# Nanobody design against a Fido domain-containing protein from Nitrosotalea

Target sequence: MPINHTMYKKVEAMQIRYLEKSLVIELNKKIIVEWNERHPELPEYISESGSGLDEVLSIVEKTGNDEVDHKDKIIVKAAHLLGGIPWAQSFSGANKRTAILSTTIFLRRNGLSIKFPPEEQRELRQLLFKIQEERGGLQTEIIDRLILYIRKNTKPL

Starting nanobody (VHH), numbered sequentially rather than by an antibody scheme: QVQLVESGGGLVQTGGSLRLSCAASGRAFLLFATGWFRQAPGKEREFVSSINWYTEEIFYANSVKGRFTISRDNAKNTVYLQMNSLKAEDTAVYYCAAVRSFEADYRDPSSYDYWGQGTQVTVSS

Here is the predicted structure of the unmutated complex.
């Protein structure tokens, strides 16, 4: 099967752009500061532990690489980022919100946009609560459902 | 909470170059993007360029594409606008502005939460 010039250049140019640990920590702080400004009566504590975040980011780099399609590599990695942050409870608060924003930025750095439709937010919240309660490794069943959620709700930029 | 200070304006001949700087101080971690706008006498303020700090997405107004380059130095919390091949039509007060919202329309000045005081650019023939 002949590989056209555009496909060949696209494959060679596709370096996956990962988020730095410091960027994720900064996003968590930003989310909490904005919450505290909107809800001064219910302030959240900022604790920049980042505990388990190195493990999450390592998992993101190692997963999805066997996928044939580059878009699918990105989606599998995004699902592990989205589920991994709440699973590891990397922060004292806003783990789920940090996961959502981090995943959105990761997808955009890699040519994809995601939307979080209101009618599907209950399902997403339930999956993130379940994975946060798991005490062993990342559950394959929950990650598979996050992959489907992300695939359904992403488009090329 | 955030202060923006422009610098690098001045007088330059047609075909010349200037580099503008926009330094953010205070709680700069609140910002998602920096934009450049300009306003000539008797005209409305217009979008020039923007850069998102996290996605690194860049936009240019059609009138400046190929002549202007926006960039960011994360360590200094500073955004630059390199202006080459300057024309008389580029004469204006240049403002930097910054956005706190990730999902803002970066071409729309009403989306910007913080504004600098402006720096004059004058291009003479």
């Amino acid at each position: 099967m002949p590989i056209n010039h555009t496909m060949y250049k696209k494959v060679e140019a596709m370096q996956i752009r990962y988020l730095e640990k410091s960027l994720v920590i900064e996003l968590n702080k930003k989310i909490i500061v904005e919450w505290n400004e909107r809800h001064p009566e219910l302030p959240e504590y900022i604790s920049e532990s980042g505990s388990g975040l190195d493990e999450v980011l390592s998992i993101v780099e190692k997963t999805g690489n066997d996928e044939v399609d580059h878009k699918d590599k990105i989606i599998v990695k995004a699902a592990h980022l989205l589920g991994g942050i709440p699973w590891a409870q990397s922060f004292s608060g806003a783990n789920k919100r940090t996961a959502i924003l981090s995943t959105t930025i990761f997808l955009r750095r890699n040519g994809l946009s995601i939307k979080f439709p209101p009618e599907e937010q209950r399902e997403l919240r339930q999956l993130l609560f379940k994975i946060q309660e798991e005490r062993g490794g990342l559950q394959t069943e929950i990650i598979d459902r996050l992959i489907l959620y992300i695939r359904k709700n992403t488009k090329p930029l | 909470q955030v202060q923006l200070v422009e610098s690098g304006g001045g007088l330059v001949q047609t075909g010349g170059s200037l580099r503008l700087s926009c330094a953010a101080s205070g709680r700069a971690f609140l910002l998602f993007a920096t934009g450049w706008f300009r306003q000539a006498p008797g005209k409305e303020r217009e979008f020039v360029s923007s850069i998102n700090w996290y996605t690194e997405e860049i936009f240019y107004a059609n009138s400046v594409k190929g002549r202007f380059t926006i960039s960011r130095d994360n360590a200094k919390n500073t955004v630059y606008l390199q202006m080459n091949s300057l024309k008389a039509e580029d004469t204006a007060v240049y403002y930097c502005a910054a956005v706190r919202s990730f999902e803002a329309d970066y071409r729309d000045p009403s989306s910007y939460d913080y504004w600098g005081q402006g720096t004059q650019v004058t291009v003479s023939s």

All structures and outcomes below came from computation and have not been checked by experiment.

## Round 1: E56W

In terms of predicted binding, E56W was an improvement over the starting design. In the binder's CDR2, E56 had formed a salt bridge with R17, on a target loop. W56 gave up that charge pair and lay against both R17 and the target's helical R109. A broad indole ring suits the flat guanidinium group and aliphatic stem of arginine, which may explain the gain. This design became the baseline.

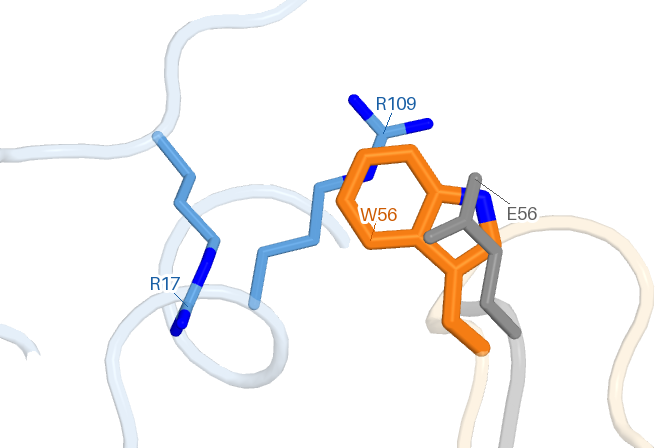
E56W with target R17 and R109, showing the old side chain in gray, the new one in orange and the target's residues in blue. The close-ups each come from a single predicted structure, whose polar contacts are dashed; the text counts only contacts that most of the models share.

## Round 2: L31Y/Y54S

L31Y/Y54S probably impaired binding severely, according to the prediction. Y54 in CDR2 had nestled among target L23, E26, L27, K30 and I105 and hydrogen-bonded to E26. S54 retained only the I105 contact and a backbone hydrogen bond to R109. In CDR1, Y31 merely grazed target K30, to which L31 had made a backbone hydrogen bond. The binder moved, and its R100 lost a salt bridge to target E34. Removing the well-embedded tyrosine was the likelier cause, although neither replacement was tried alone. The baseline was kept.

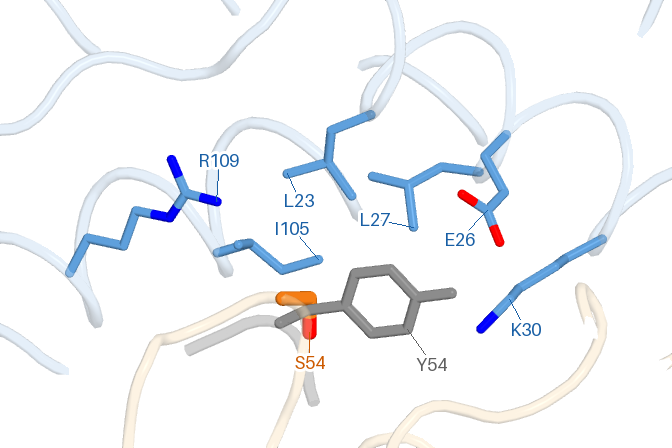
Y54S with target L23, E26, L27, K30, I105 and R109.

## Round 3: I58P/R100K

After I58P/R100K, modelled binding deteriorated sharply. R100 in CDR3 had formed salt bridges with target E34 and E37, whereas K100 only brushed E34. Lysine keeps the charge but lacks arginine's reach and forked hydrogen-bonding head. Position 58 in CDR2 had no stable target contact in either form, though proline could have distorted the backbone. Binder L30 also came away from target V33, and binder Y54 from target K30. Neither replacement was retained.

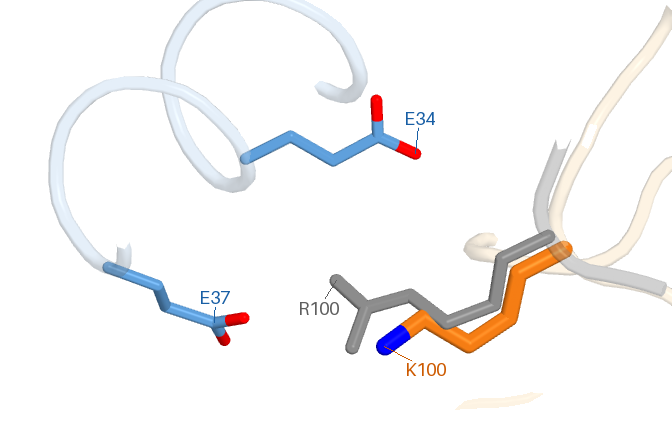
R100K with target E34 and E37.

## Round 4: F32T/F59L

With F32T/F59L, computed binding came out about equal to the baseline. F32 in CDR1 had rested on target K30 and L101, and the smaller T32 reached only K30. Position 59 in CDR2 stayed off the interface.

In a shifted pose, binder F102 picked up target L27 and K30, and binder R100 gained a backbone hydrogen bond to K30. Meanwhile, binder F29 and L31 lost their backbone hydrogen bonds to K30, and Y54 stopped packing against target E26. These gains and losses may have cancelled. The baseline stayed in place.

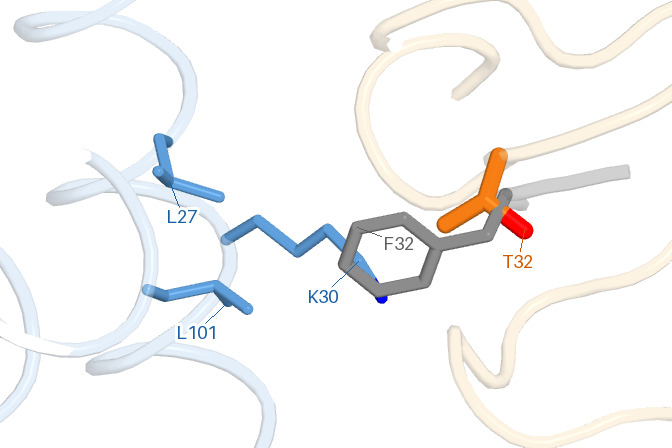
F32T with target L27, K30 and L101.

## Round 5: R100Y

R100Y is worth a look, because it greatly weakened predicted binding. The binder's salt bridges to target E34 and E37 disappeared, and Y100 found no lasting contact in their place. As the only replacement in this round, it showed that the arginine itself mattered, most likely by supplying positive charge to this acidic stretch of helix. R100 was kept.

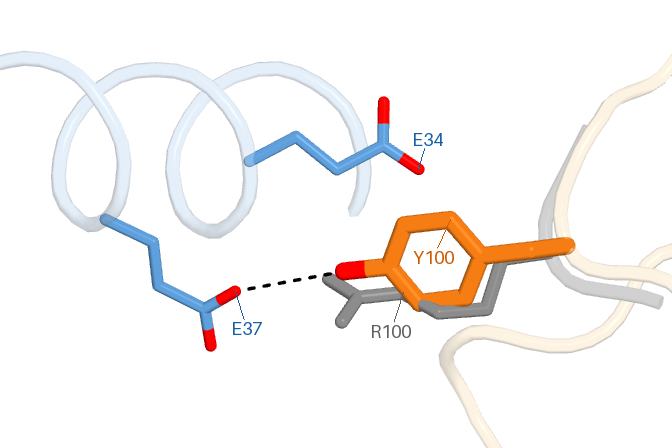
R100Y with target E34 and E37.

## Round 6: L30R/F32N

For expected binding, L30R/F32N was a large step backward from the baseline. In CDR1, R30 preserved the backbone hydrogen bond to target K30 but traded leucine's packing on V33 for a salt bridge with E37. N32 hydrogen-bonded to K30 instead of packing against K30 and L101, and binder R100 lost its salt bridge to target E34. The new polar interactions apparently did not repay the lost nonpolar contact, and the pair was dropped.

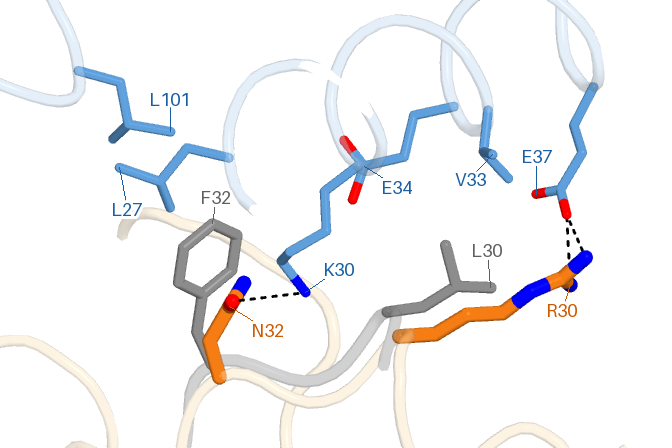
L30R/F32N with target L27, K30, V33, E34, E37 and L101.

## Round 7: L30Q/W56K

L30Q/W56K was predicted to impair binding heavily. No reliable pose emerged, so the new contacts could not be read. The binder had given up both the leucine that lay on target V33 and the tryptophan that covered target R17 and R109. A lysine near those arginines might also have been repelled, but the two effects could not be separated. The baseline was unchanged.

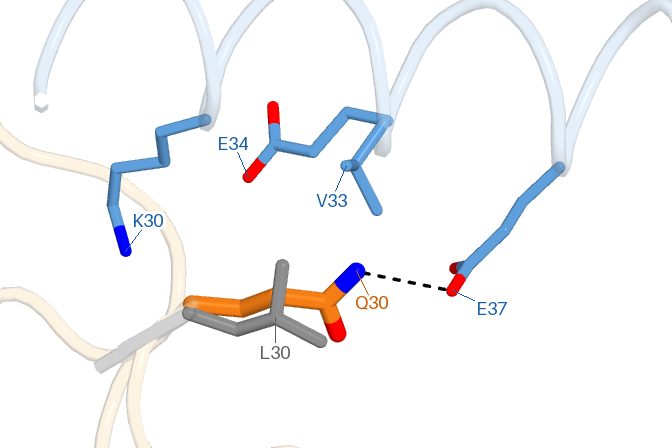
L30Q with target K30, V33, E34 and E37.

## Round 8: T55I/E57D

Following T55I/E57D, predicted binding fell far below the baseline. In CDR2, I55 kept threonine's contacts with target I105 and R108 and added R109, while D57 preserved the salt bridge to R108. The pose changed, with binder F32 moving from target L101 to L27. The contacts alone did not explain so large a loss, though a bulkier residue at 55 or a shorter acid at 57 may have forced a poorer fit. Both replacements were discarded.

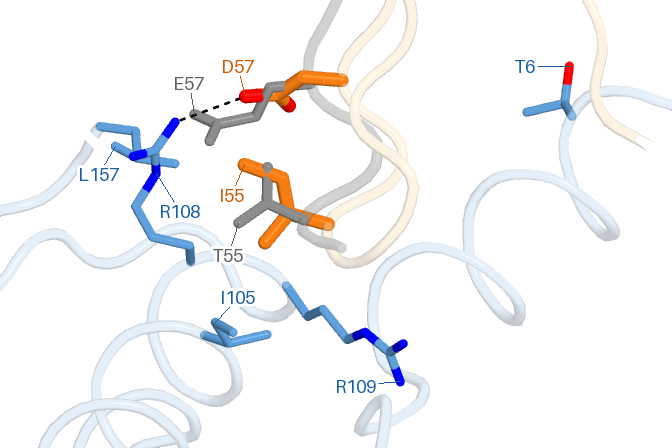
T55I/E57D with target T6, I105, R108, R109 and L157.

## Round 9: F59P

With F59P, modelled binding came out weaker than for the baseline. Neither residue made a steady contact with the target, so the contacts offered no explanation. Leucine had been tolerated here in round 4, which suggested a problem specific to proline: it restricts the backbone and lacks an amide hydrogen, and may have disturbed the strand supporting CDR2. F59 was retained.

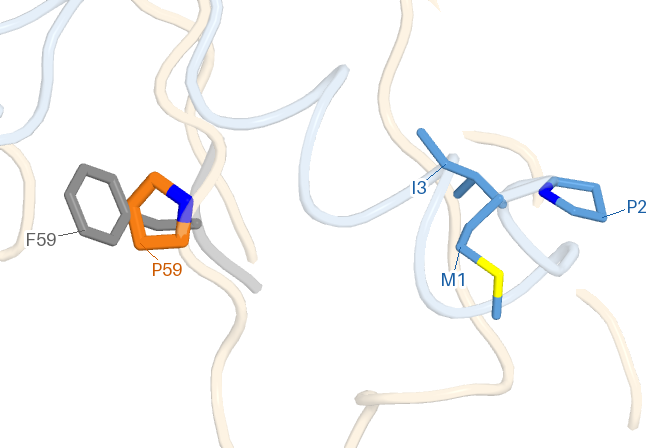
F59P with target M1, P2 and I3.

## Round 10: R107T

R107T is worth a look, because it left computed binding essentially where it was. This CDR3 position did not engage the target as either arginine or threonine. Set against round 5, it suggested that the value of a binder arginine depended on having acidic partners within reach. The replacement was not carried forward.

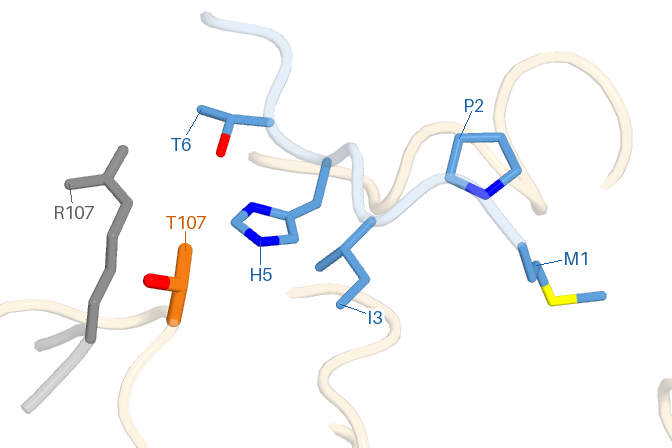
R107T with target M1, P2, I3, H5 and T6.

## Round 11: L31Q/F102V

In terms of predicted binding, L31Q/F102V was a step backward. F102 in CDR3 had spanned target L101, T104, I105 and R108, but V102 reached only L101. Q31 lost the backbone hydrogen bond to target K30.

As the binder repositioned, R100 gained a backbone hydrogen bond to target K30 and F29 lost one. Binder R27 also lost a salt bridge to target E37, and binder F32 left target L101. Valine was probably too small to cover this helical surface, though Q31 may have contributed. The baseline stood.

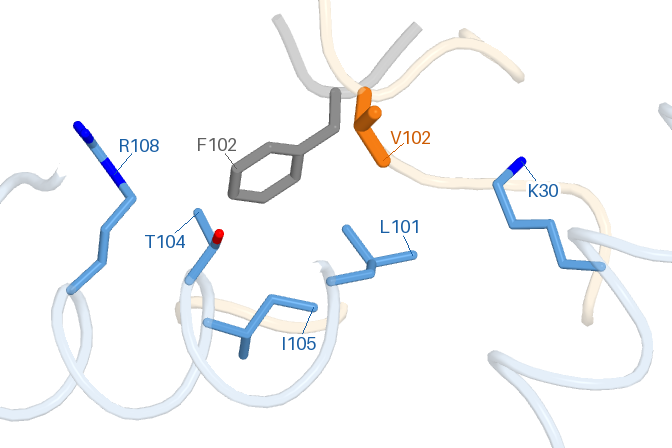
F102V with target K30, L101, T104, I105 and R108.

## Round 12: F32D/W56A

By the prediction, F32D/W56A probably did major harm to binding. Neither new side chain held on to the target, so the binder's packing on K30 and L101 and on R17 and R109 vanished together. The pose shifted: binder F29 and L31 lost their backbone hydrogen bonds to target K30, R100 gained one, and Y54 no longer packed against target E26. A charge near the hydrophobic target L101 and the removal of the indole were both plausible costs. The pair was not kept.

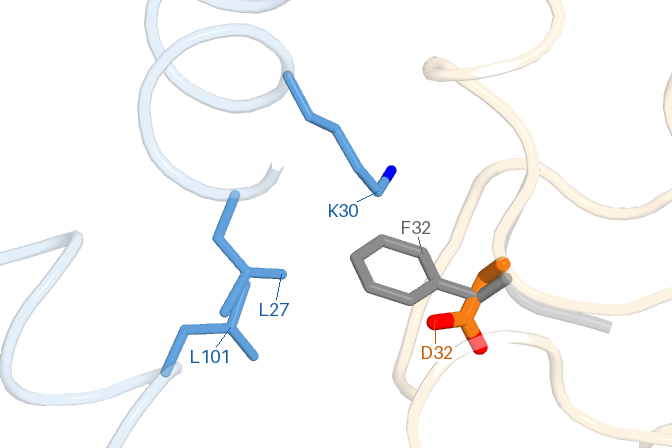
F32D with target L27, K30 and L101.

## Round 13: F59M/F102I

After F59M/F102I, expected binding deteriorated. M59 remained clear of the target, and I102 made only glancing contact with target L101, where phenylalanine had covered the surface from L101 to R108. Binder F29 and L31 again lost their backbone hydrogen bonds to target K30 as R100 gained one, and Y54 lost its packing on K30. Together with round 11, this hinted that position 102 needed the reach of a ring as well as hydrophobicity, although it was never changed alone. The baseline was kept.

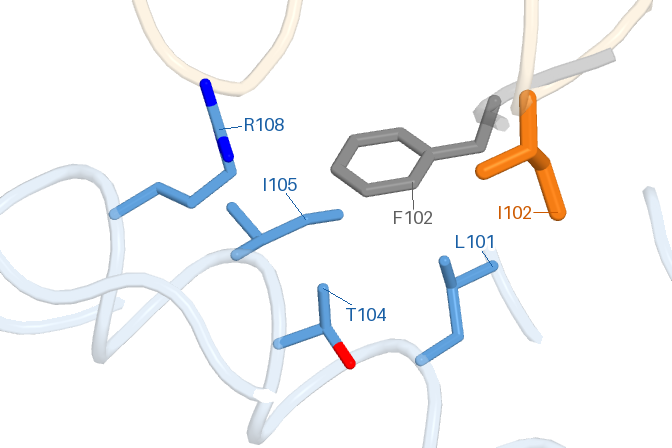
F102I with target L101, T104, I105 and R108.

## Round 14: F32Y/E103W

With F32Y/E103W, predicted binding came out stronger than for the baseline. Y32 packed on target K30 and L101 just as phenylalanine had. In CDR3, E103 had made no consistent contact, whereas W103 reached target T104 and the loop residue F116.

The pose adjusted, bringing binder E57 against target R108 at the cost of binder L30's contact with V33, R100's salt bridge to E34 and F102's contact with R108. The new aromatic packing was the likeliest source of the gain, but the replacements were not tested separately. Both entered the baseline.

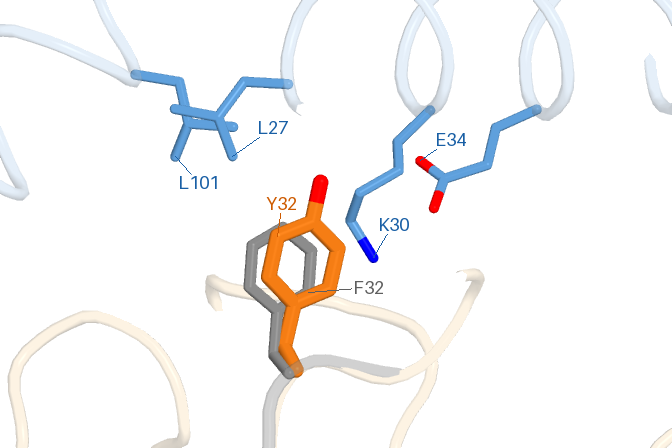
F32Y with target L27, K30, E34 and L101.

## Round 15: Y32F/W103L

Y32F/W103L is worth a look, because it weakened modelled binding. The restored F32 touched target K30, L101 and I105, but L103 lost the contacts with T104 and F116. Binder L30 regained target V33, and R100 recovered its E34 salt bridge and added a backbone hydrogen bond to K30. Against that, binder F29 and L31 lost their backbone hydrogen bonds to K30, and Y54 its hydrogen bond to E26. The result was consistent with position 103 needing a large ring, without excluding a role for the hydroxyl at 32. Y32 and W103 stayed.

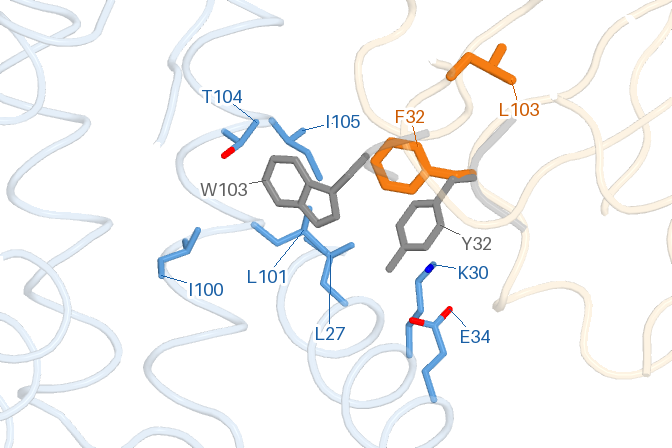
Y32F/W103L with target L27, K30, E34, I100, L101, T104 and I105.

## Round 16: L30E

In terms of computed binding, L30E was a major step backward. Binder L30 had made a backbone hydrogen bond to target K30, and the variant gave no trustworthy pose. Repulsion from the glutamates on that target helix was possible, but arginine and glutamine here had also been part of much poorer designs. The simpler inference was that the position favored a nonpolar side chain. L30 was kept.

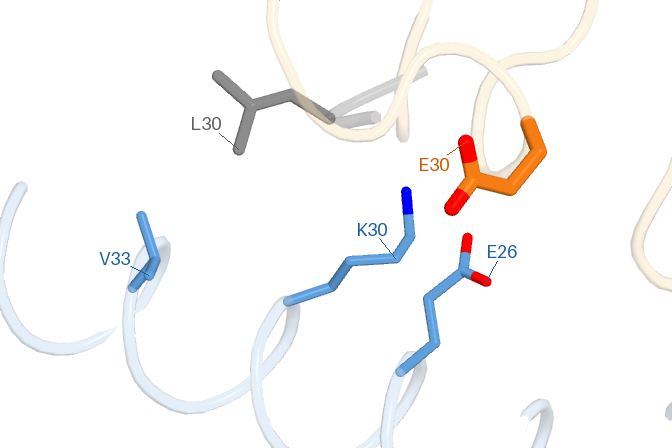
L30E laid onto the baseline's pose, with target E26, K30 and V33.

## Round 17: R27N/A28T

R27N/A28T probably improved binding, going by the prediction. Neither CDR1 position did much directly: R27 had skimmed target V33, N27 skimmed E37, and position 28 stayed out of contact. Nearby, however, binder L30 exchanged its backbone hydrogen bond to target K30 for packing against K30, V33 and E34. The replacements may have helped the loop seat that leucine against the helix. The pair was carried into the baseline.

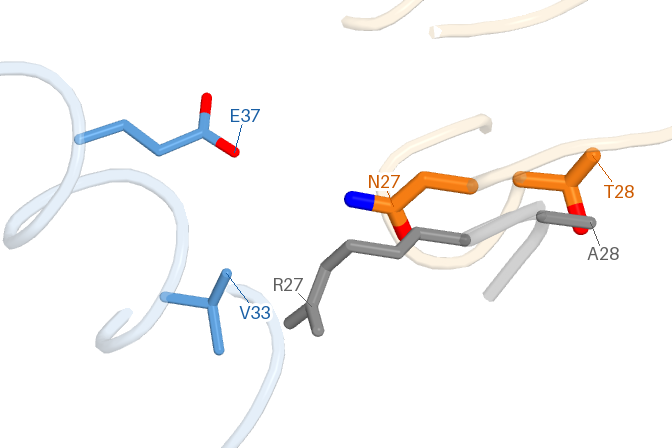
R27N/A28T with target V33 and E37.

## Round 18: Y32N/T55S

After Y32N/T55S, predicted binding deteriorated steeply. As in round 6, N32 replaced ring packing on target K30 and L101 with a hydrogen bond to K30. S55, lacking threonine's methyl group, only lightly touched target I105, R108 and R109. Binder W103 gained target L101, but L30 lost its contact with E34, Y54 its hydrogen bond to K30, and E57 its packing on R108. Reduced packing at both replaced positions was the probable cause, and the baseline was retained.

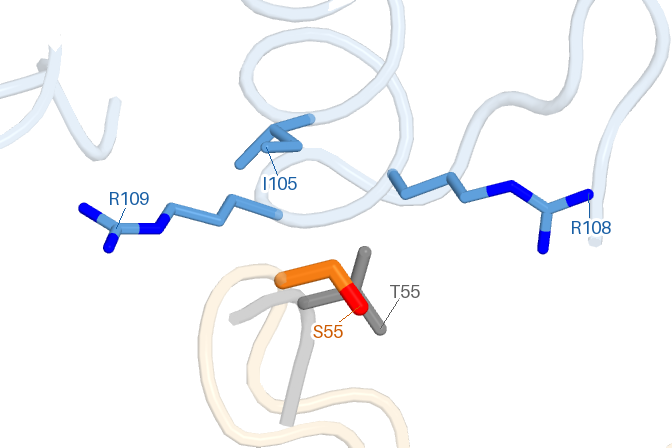
T55S with target I105, R108 and R109.

## Final design

The best design was the baseline from round 17, which carried R27N/A28T/F32Y/E56W/E103W. Its predicted binding was far better than that of the starting nanobody, and its interface was modelled with confidence.

Final sequence: QVQLVESGGGLVQTGGSLRLSCAASGNTFLLYATGWFRQAPGKEREFVSSINWYTWEIFYANSVKGRFTISRDNAKNTVYLQMNSLKAEDTAVYYCAAVRSFWADYRDPSSYDYWGQGTQVTVSS

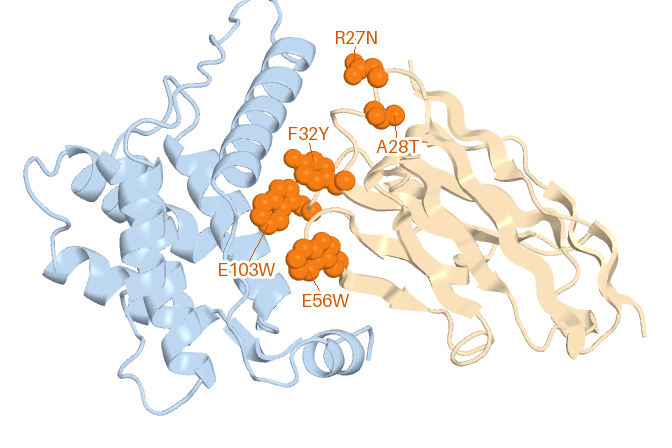
The whole final complex, with the target in pale blue, the binder in pale orange and the side chains that differ from the start as orange spheres.

## What the predictions favored

The predictions favored broad aromatic coverage of the target's helical surface and adjoining loops. Binder Y54 lay among target L23, E26, L27, K30 and I105, and F102 covered L101, T104 and I105. Tryptophans extended the interface, with W56 on target R17 and R109 and W103 on I100, T104 and F116.

In CDR1, binder F29 and a nonpolar L30 packed around target K30 and V33, while the backbones of F29 and L31 hydrogen-bonded to K30. Position 32 did well with a ring against target K30 and L101, though threonine was tolerated in one pairing. The preferred charge pairs were binder R100 with target E37 and binder E57 with target R108, alongside a compact T55 on I105 and R108.

The models argued against polar or charged residues at binder position 30, replacing R100, and proline at 59. With less certainty, since these came in pairs, they also disfavored asparagine or aspartate at 32, changes to T55 and E57, and smaller side chains in place of the rings at 54, 56, 102 and 103.